Substitutions in a minibinder against a MerR family regulator

The target was a MerR family transcriptional regulator from Bacillota.

Target sequence: MSMKSIEIANKILEIMDEQYPSEIQEKGAINTLYTIIRSIKETETIPSNVHLKDHARMLIDATANYNLEIIYLLQDLDKELKKNERQR

Starting minibinder sequence: SKEAEERRLENIDLLKSTVPGFQKSTPKRIENYKINKASGKTPESELKNLIKAIKDSIKNIPALKKEIKKLEAQ

The predicted pose of the binder on its target:
């Protein structure tokens, strides 16, 4: 299983912990994304109905203070997870 | 590097894909505010939150377009 995927997921969670400490605990698009990233890290798989690009758009829509680094890291994570699926 | 260039182009495409959604959603947020205000049943604090979301949505479009131009210039 890919350690690079885990590293990317950890970095996303670190940034979210710092920038959205309240929002990650409240129902909404930010909490949903946070939960998905934790699930990917814990199971080392992406849920079948999850599209990380859609969640990047939802983050931009959910907050006036969107974070471009998270957006770019979500793209990186999507690529890494798809690479791993092709190797199975 | 070729990998860095590919990442930049993919990020540009991702950001560009969000702009039409914001452009379409702002009128819908304004209409939703009008409905809630007219109902008389929405608390004032929630009406203020709806106004803030409208203002933020309007600011996000040019900010996002500026970032896209920055990436394209690299």
């Amino acid at each position: 299983m890919s350690m690079k995927s885990i590293e990317i997921a950890n970095k996303i969670l670190e940034i979210m912990d710092e920038q959205y400490p309240s929002e990650i605990q409240e129902k909404g698009a930010i909490n949903t994304l946070y939960t998905i990233i934790r699930s990917i890290k814990e199971t080392e798989t992406i849920p079948s109905n999850v599209h990380l690009k859609d969640h990047a758009r939802m983050l931009i829509d959910a907050t006036a203070n969107y974070n471009l680094e998270i957006i770019y890291l979500l793209q990186d994570l999507d690529k890494e997870l798809k690479k791993n699926e092709r190797q199975r | 590097s070729k990998e860095a260039e590919e990442r930049r182009l993919e990020n540009i495409d991702l950001l560009k894909s969000t702009v039409p959604g914001f452009q379409k959603s702002t009128p819908k947020r304004i209409e939703n505010y009008k409905i809630n205000k007219a109902s008389g049943k929405t608390p004032e604090s929630e009406l203020k939150n709806l106004i803030k979301a409208i203002k933020d949505s309007i600011k996000n479009i040019p900010a996002l377009k500026k970032e896209i131009k920055k990436l394209e210039a690299q």

Every structure and outcome here reflects a computed view of the interface, not a laboratory measurement.

(1) Our calculations indicated that L14V+S25T+L71H disfavored complex formation with the target. The mutant placed two β-branched residues in the binder's first helix and a more polar residue in its second. Neither it nor the starting design could be placed reliably on the target, so contacts offered no explanation. The starting design remained the running best.

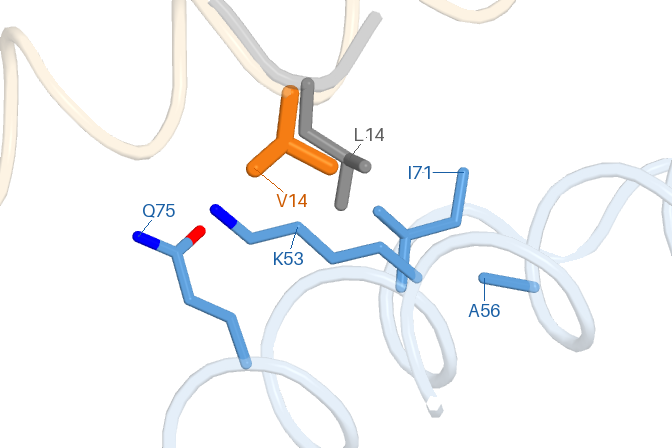
Binder substitution L14V (old side chain gray, new orange) is shown with target Lys53, Ala56, Ile71 and Gln75 (blue). Only one of the repeated predictions is pictured each time, with dashes for its possible hydrogen bonds; a bond that most other predictions lack is treated as absent in the text.

(2) Introducing E10Y+N11Y+S25A gave a decline in predicted binding. Three polar residues on the binder's first helix became two aromatics and an alanine, but there was still no dependable model of the complex to interpret. The mutant was dropped.

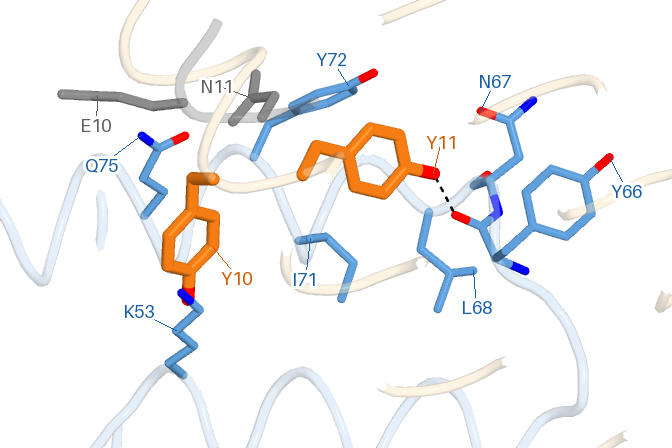
E10Y+N11Y is shown with target residues including Ile71, Tyr72 and Gln75.

(3) Predicted affinity after N11L+S17Q+L64Y was reduced. These substitutions altered both binder helices and again left the binding geometry uncertain, so the cause was unclear. None was kept.

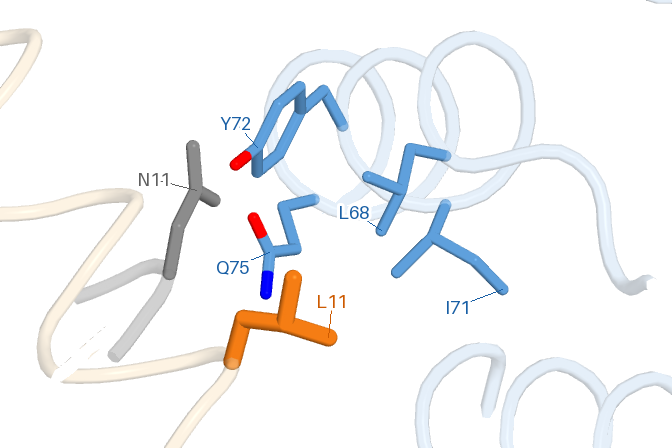
N11L is shown with target Leu68, Ile71, Tyr72 and Gln75.

(4) Our calculations indicated that T18Y+G21Y favored complex formation. The previously unplaced binder now took a defined position. On its first helix, Tyr18 hydrogen-bonded to the backbone of target Lys53 and lay against target Arg57 and Ile60, while binder Tyr21 also met that arginine. Added contact surface, or the removal of a helix-weakening glycine, may have helped. This mutant became the running best.

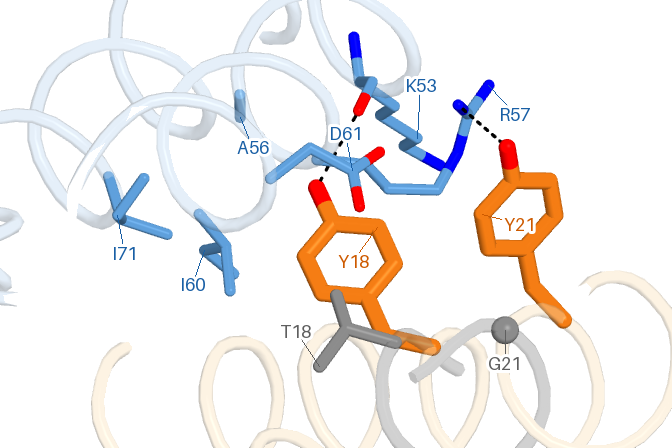
T18Y+G21Y is shown with target residues including Lys53, Arg57 and Ile60.

(5) Introducing R7K+D56E brought a decline in modelled binding. Binder Arg7 had formed a salt bridge with target Asp76, whereas binder Asp56 had no consistent partner. Although both charges were preserved, the mutant lost its defined placement and was discarded. Lysine may have been an imperfect replacement for arginine's broad guanidinium group, but that substitution was not tested alone.

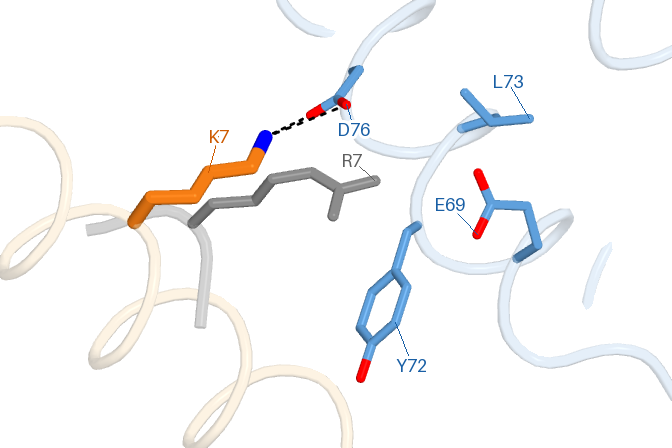
R7K is shown with target Glu69, Tyr72, Leu73 and Asp76.

(6) Computed affinity after F22V+N60L was greatly reduced. Binder Phe22 had covered target Arg57, Ile60 and Asp61, and binder Asn60 had reached the same isoleucine from the second helix. Changing both sides of this patch left no reliable complex, and the two effects could not be separated. The running best stood.

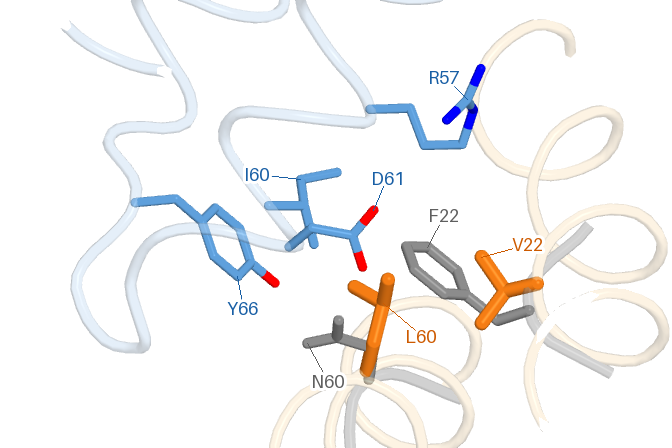
F22V+N60L is overlaid on the earlier design's pose, with target Arg57, Ile60, Asp61 and Tyr66.

(7) The calculations indicated that L15Y+Y21F+N60L strongly disfavored complex formation. Binder Leu15, Tyr21 and Asn60 had contacted target Tyr72, Arg57 and Ile60, respectively. The mutant could not be positioned with confidence and was dropped. Sharing N60L with the previous mutant, it suggested, without proving, that binder position 60 needed a polar group.

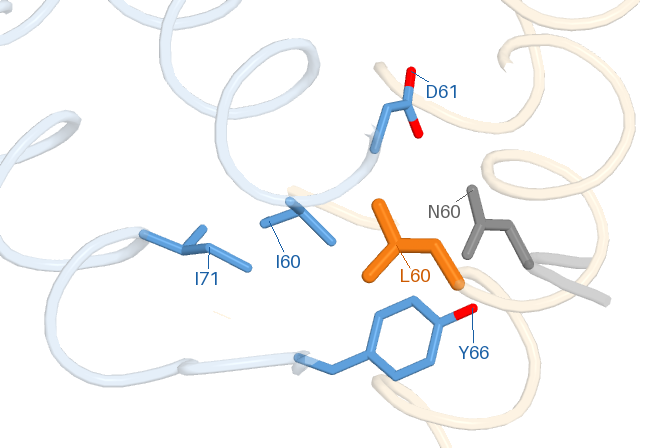
N60L is shown with target Ile60, Asp61, Tyr66 and Ile71.

(8) Introducing Y21R+R29E+L71K produced a steep decline in predicted binding, with no settled geometry. Binder Tyr21 had rested on target Arg57, and binder Arg29 had paired with target Asp61, so both replacements probably brought like charges together. Binder Leu71, a nonpolar partner of target Tyr72, also became charged. The mutant was rejected.

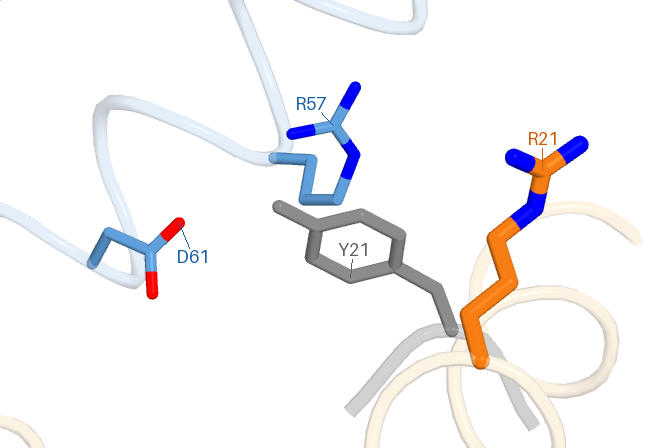
Y21R is overlaid on the earlier design's pose, with target Arg57 and Asp61.

(9) Expected affinity after E10M+N11M+A63E was much reduced. Binder Glu10 had made a salt bridge with target Lys79, binder Asn11 had lain against target Tyr72, and binder Ala63 had grazed target Tyr66. Methionine could not preserve the ion pair, a plausible cost, although the new complex was too uncertain to inspect. Nothing was carried forward.

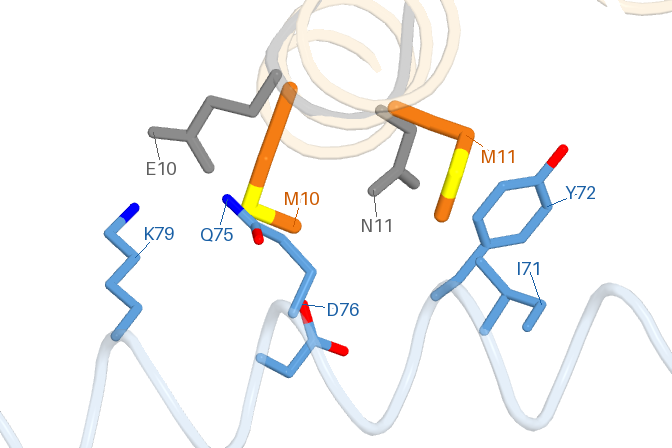
E10M+N11M is overlaid on the earlier design's pose, with target residues including Tyr72 and Lys79.

(10) Our calculations indicated that L14Y+A63W strongly disfavored association. Binder Leu14 had fitted against target Lys53 and Gln75, while binder Ala63 sat at the edge of target Tyr66. Either new ring may have been too bulky, but no trustworthy arrangement emerged to confirm this. The running best was retained.

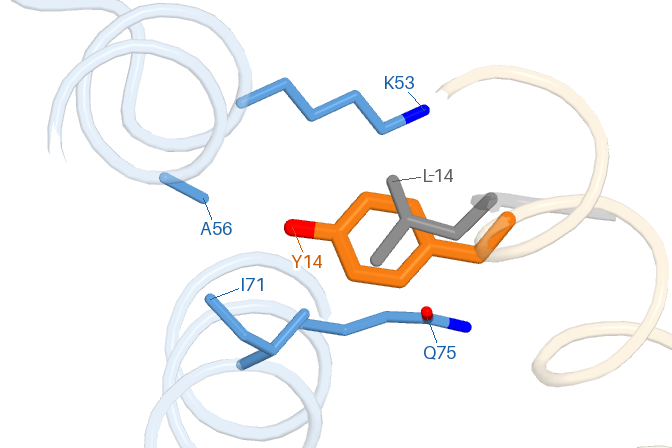
L14Y is shown with target Lys53, Ala56, Ile71 and Gln75.

(11) Introducing L15F+Y18T+F22V gave a large improvement in predicted binding. Binder residue 15 switched from target Tyr72 to Ile60 and Tyr66. The restored binder Thr18 gave up the hydrogen bond to the target backbone but still met target Arg57 and Ile60, and binder Val22 kept only target Asp61. Binder Asn11 gained a hydrogen bond to target Gln75, while binder Glu67 lost one to target Tyr72. Smaller side chains at binder positions 18 and 22 may have let the helix seat better. This mutant became the running best.

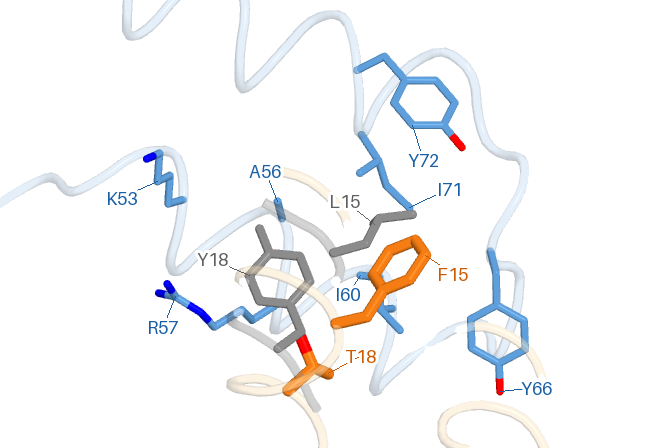
L15F+Y18T is shown with target residues including Arg57, Ile60, Tyr66 and Tyr72.

(12) Modelled affinity after E6Y+L14D was sharply reduced. Binder Glu6 had lacked a steady partner, but binder Leu14 had nestled among target Ala56, Arg57, Ile60 and Gln75. Burying a carboxylate there was probably the larger penalty, since charged groups are costly to remove from water. The mutant had no clear placement and was discarded.

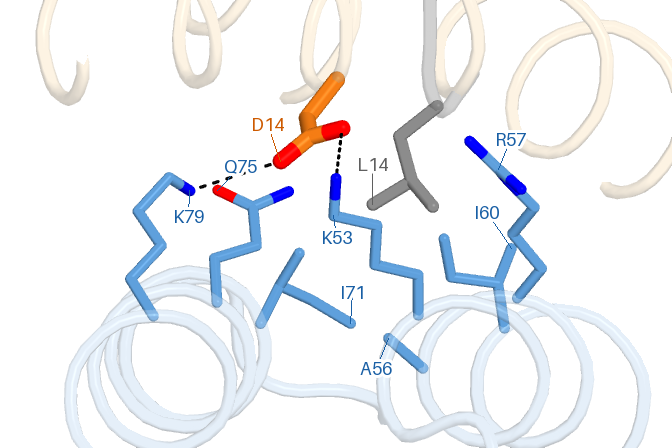
L14D is shown with target residues including Ala56, Arg57, Ile60 and Gln75.

(13) Our calculations indicated that F15L+Y21F+N60K strongly favored complex formation. Binder Asn60 had hydrogen-bonded to target Tyr66 and the backbone of target Ile60. The lysine instead bonded to the backbones of target Ile60, Asp61 and Thr63, where a helix gives way to a loop. Exposed carbonyls at a helix end suit an ammonium group, which may explain part of the gain. Binder Phe21 added target Arg57 to the tyrosine's contacts with Met58 and Asp61, and binder Leu15 returned to target Tyr72. Binder Glu6 also gained a salt bridge with target Lys79. All three substitutions entered the running best.

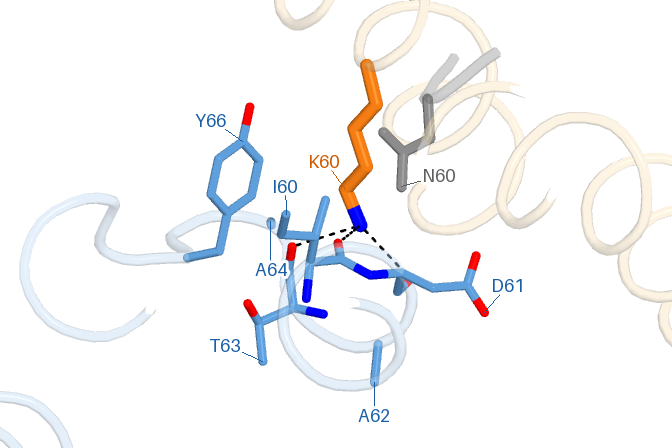
N60K is shown with target residues including Ile60, Asp61, Thr63 and Tyr66.

(14) Introducing V22F+S25N caused a large decline in computed binding. Binder Phe22 reached target Ile60 as well as Asp61, but binder Asn25 only brushed that aspartate, to which the serine had hydrogen-bonded. Binder Arg29 lost its bond to the same residue's backbone, and binder Leu64 left target Ile60. The larger side chains may have crowded this polar network. Neither was kept.

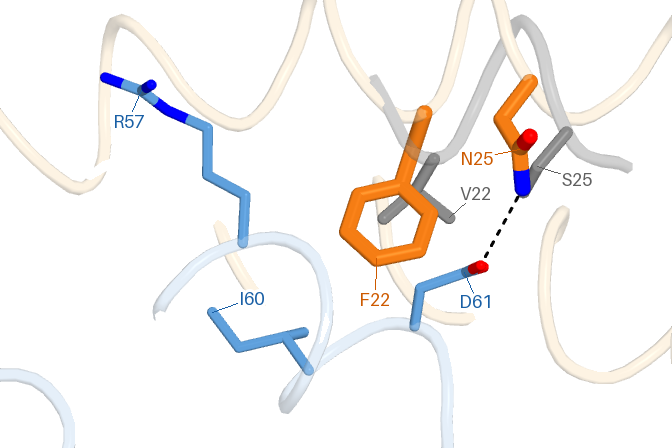
V22F+S25N is shown with target Arg57, Ile60 and Asp61.

(15) Predicted affinity after E10N+D56E+A63Y was greatly reduced. Binder Asn10 still contacted target Gln75, but the salt bridge to target Lys79 was gone. Binder residue 56 stayed on target Ala64. Binder Tyr63 gained packing against target Tyr66 and Leu68, while binder Glu67 lost the hydrogen bond it had by then regained with target Tyr72. The lost polar contacts apparently outweighed the added surface, and the running best stood.

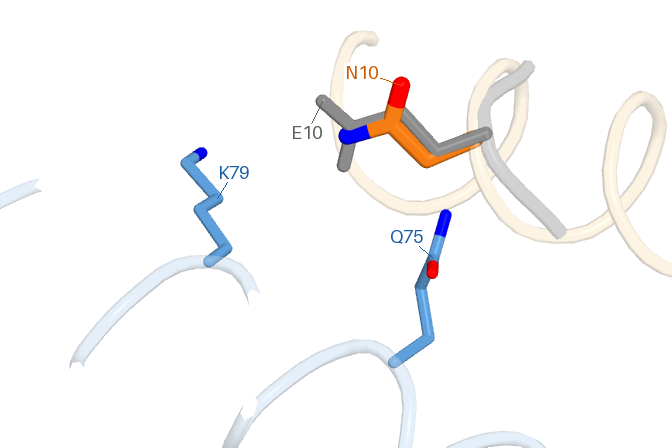
E10N is shown with target Gln75 and Lys79.

(16) The calculations indicated that N11V+F21W+S25Y strongly disfavored complex formation. Binder Val11 and Trp21 kept the earlier partners and added target Ile71 and Asp54, respectively. Binder Tyr25, however, found no stable contact to replace the serine's hydrogen bond with target Asp61, and binder Glu6 lost target Lys79. As with mutant 14, losing the serine was a likely contributor. The mutant was dropped.

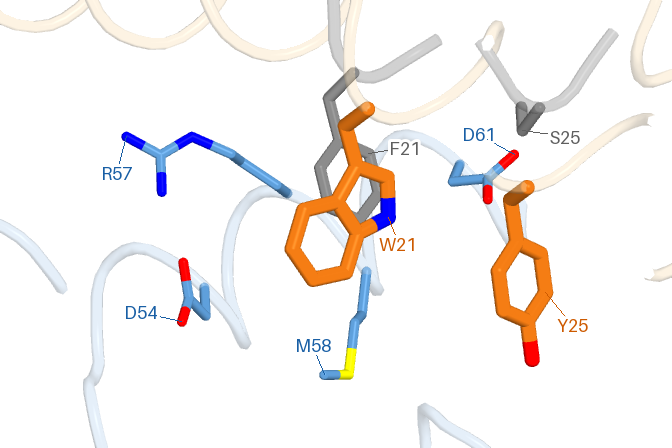
F21W+S25Y is shown with target Asp54, Arg57, Met58 and Asp61.

(17) Introducing L15H+D56E+K60R led to a steep decline in modelled binding. Binder residue 15 moved from target Tyr72 to Tyr66, and binder residue 56 lost target Ala64. Of the lysine's hydrogen bonds to the target backbone, binder Arg60 retained only that to Asp61, suggesting that shape mattered here as well as charge. The mutant was set aside.

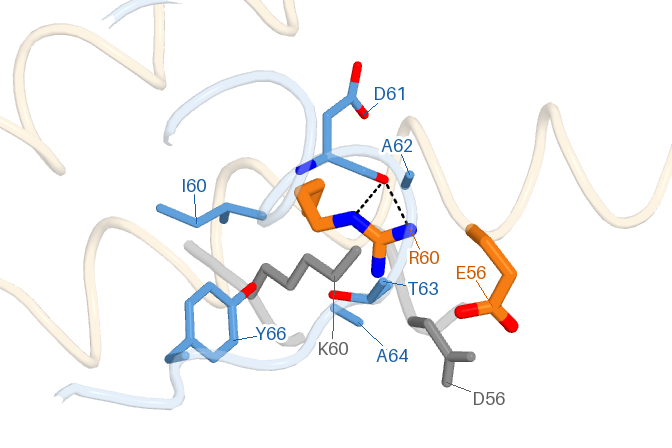
D56E+K60R is shown with target residues including Ile60, Asp61, Thr63 and Ala64.

(18) Expected affinity after N11L+F21Y+R29K was reduced. Binder Leu11 added contacts with target Ile71 and Gln75, binder Tyr21 kept the phenylalanine's partners, and binder Lys29 preserved the polar bonds to target Asp61 but not the packing. Elsewhere, binder Glu6 lost its salt bridge to target Lys79, and binder Arg7 and Leu15 no longer lay against target Asp76 and Tyr72, respectively. The first helix may have shifted, though no single substitution could be blamed. The running best was unchanged.

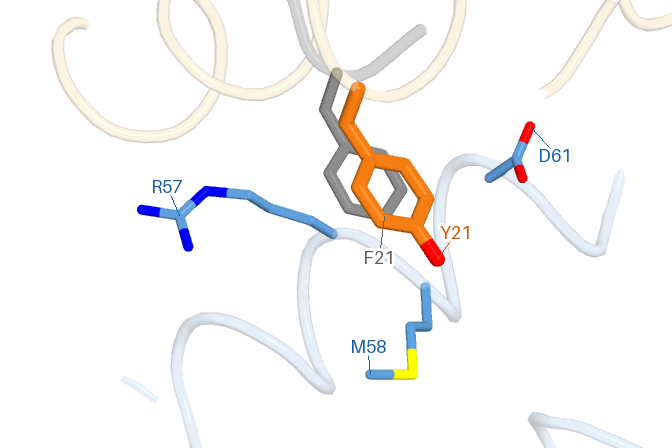
F21Y is shown with target Arg57, Met58 and Asp61.

The best design overall was mutant 13, which differed from the start by G21F+F22V+N60K and was predicted to bind far better.

Final sequence: SKEAEERRLENIDLLKSTVPFVQKSTPKRIENYKINKASGKTPESELKNLIKAIKDSIKKIPALKKEIKKLEAQ

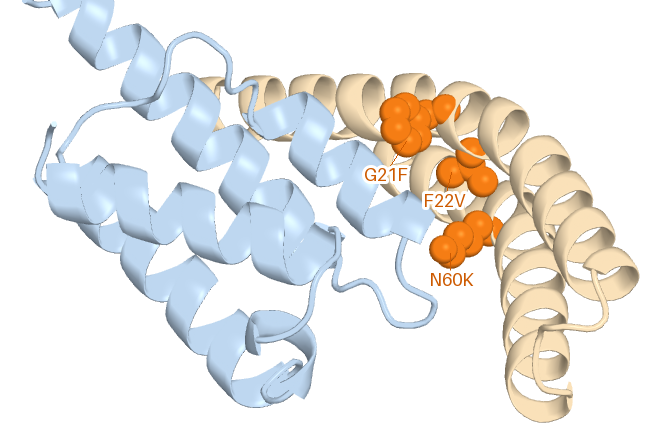
The final complex is shown with the target pale blue, the binder pale orange and the side chains that differ from the start as orange spheres.

Along the binder's first helix, the predictions favored complementary charges: Glu6 and Glu10 for target Lys79, and Arg7 for target Asp76. They favored leucine at binder position 14 against target Lys53, Arg57 and Ile71, and an aromatic ring at position 21 across target Arg57, Met58 and Asp61. Compact binder residues Thr18 and Val22 flanked that ring, while binder Ser25 and Arg29 supplied polar bonds to target Asp61. On the second helix, the preferred residue at position 60 was lysine, which reached the backbone at the end of the target helix.

The predictions disfavored mutants that replaced binder Leu14, enlarged Ser25, removed the charge of Glu10, reversed that of Arg29, or put leucine or arginine at position 60. Because every mutant combined substitutions, these preferences are inferences, but added bulk generally did not repay the loss of polar contacts with target Asp61 and Lys79.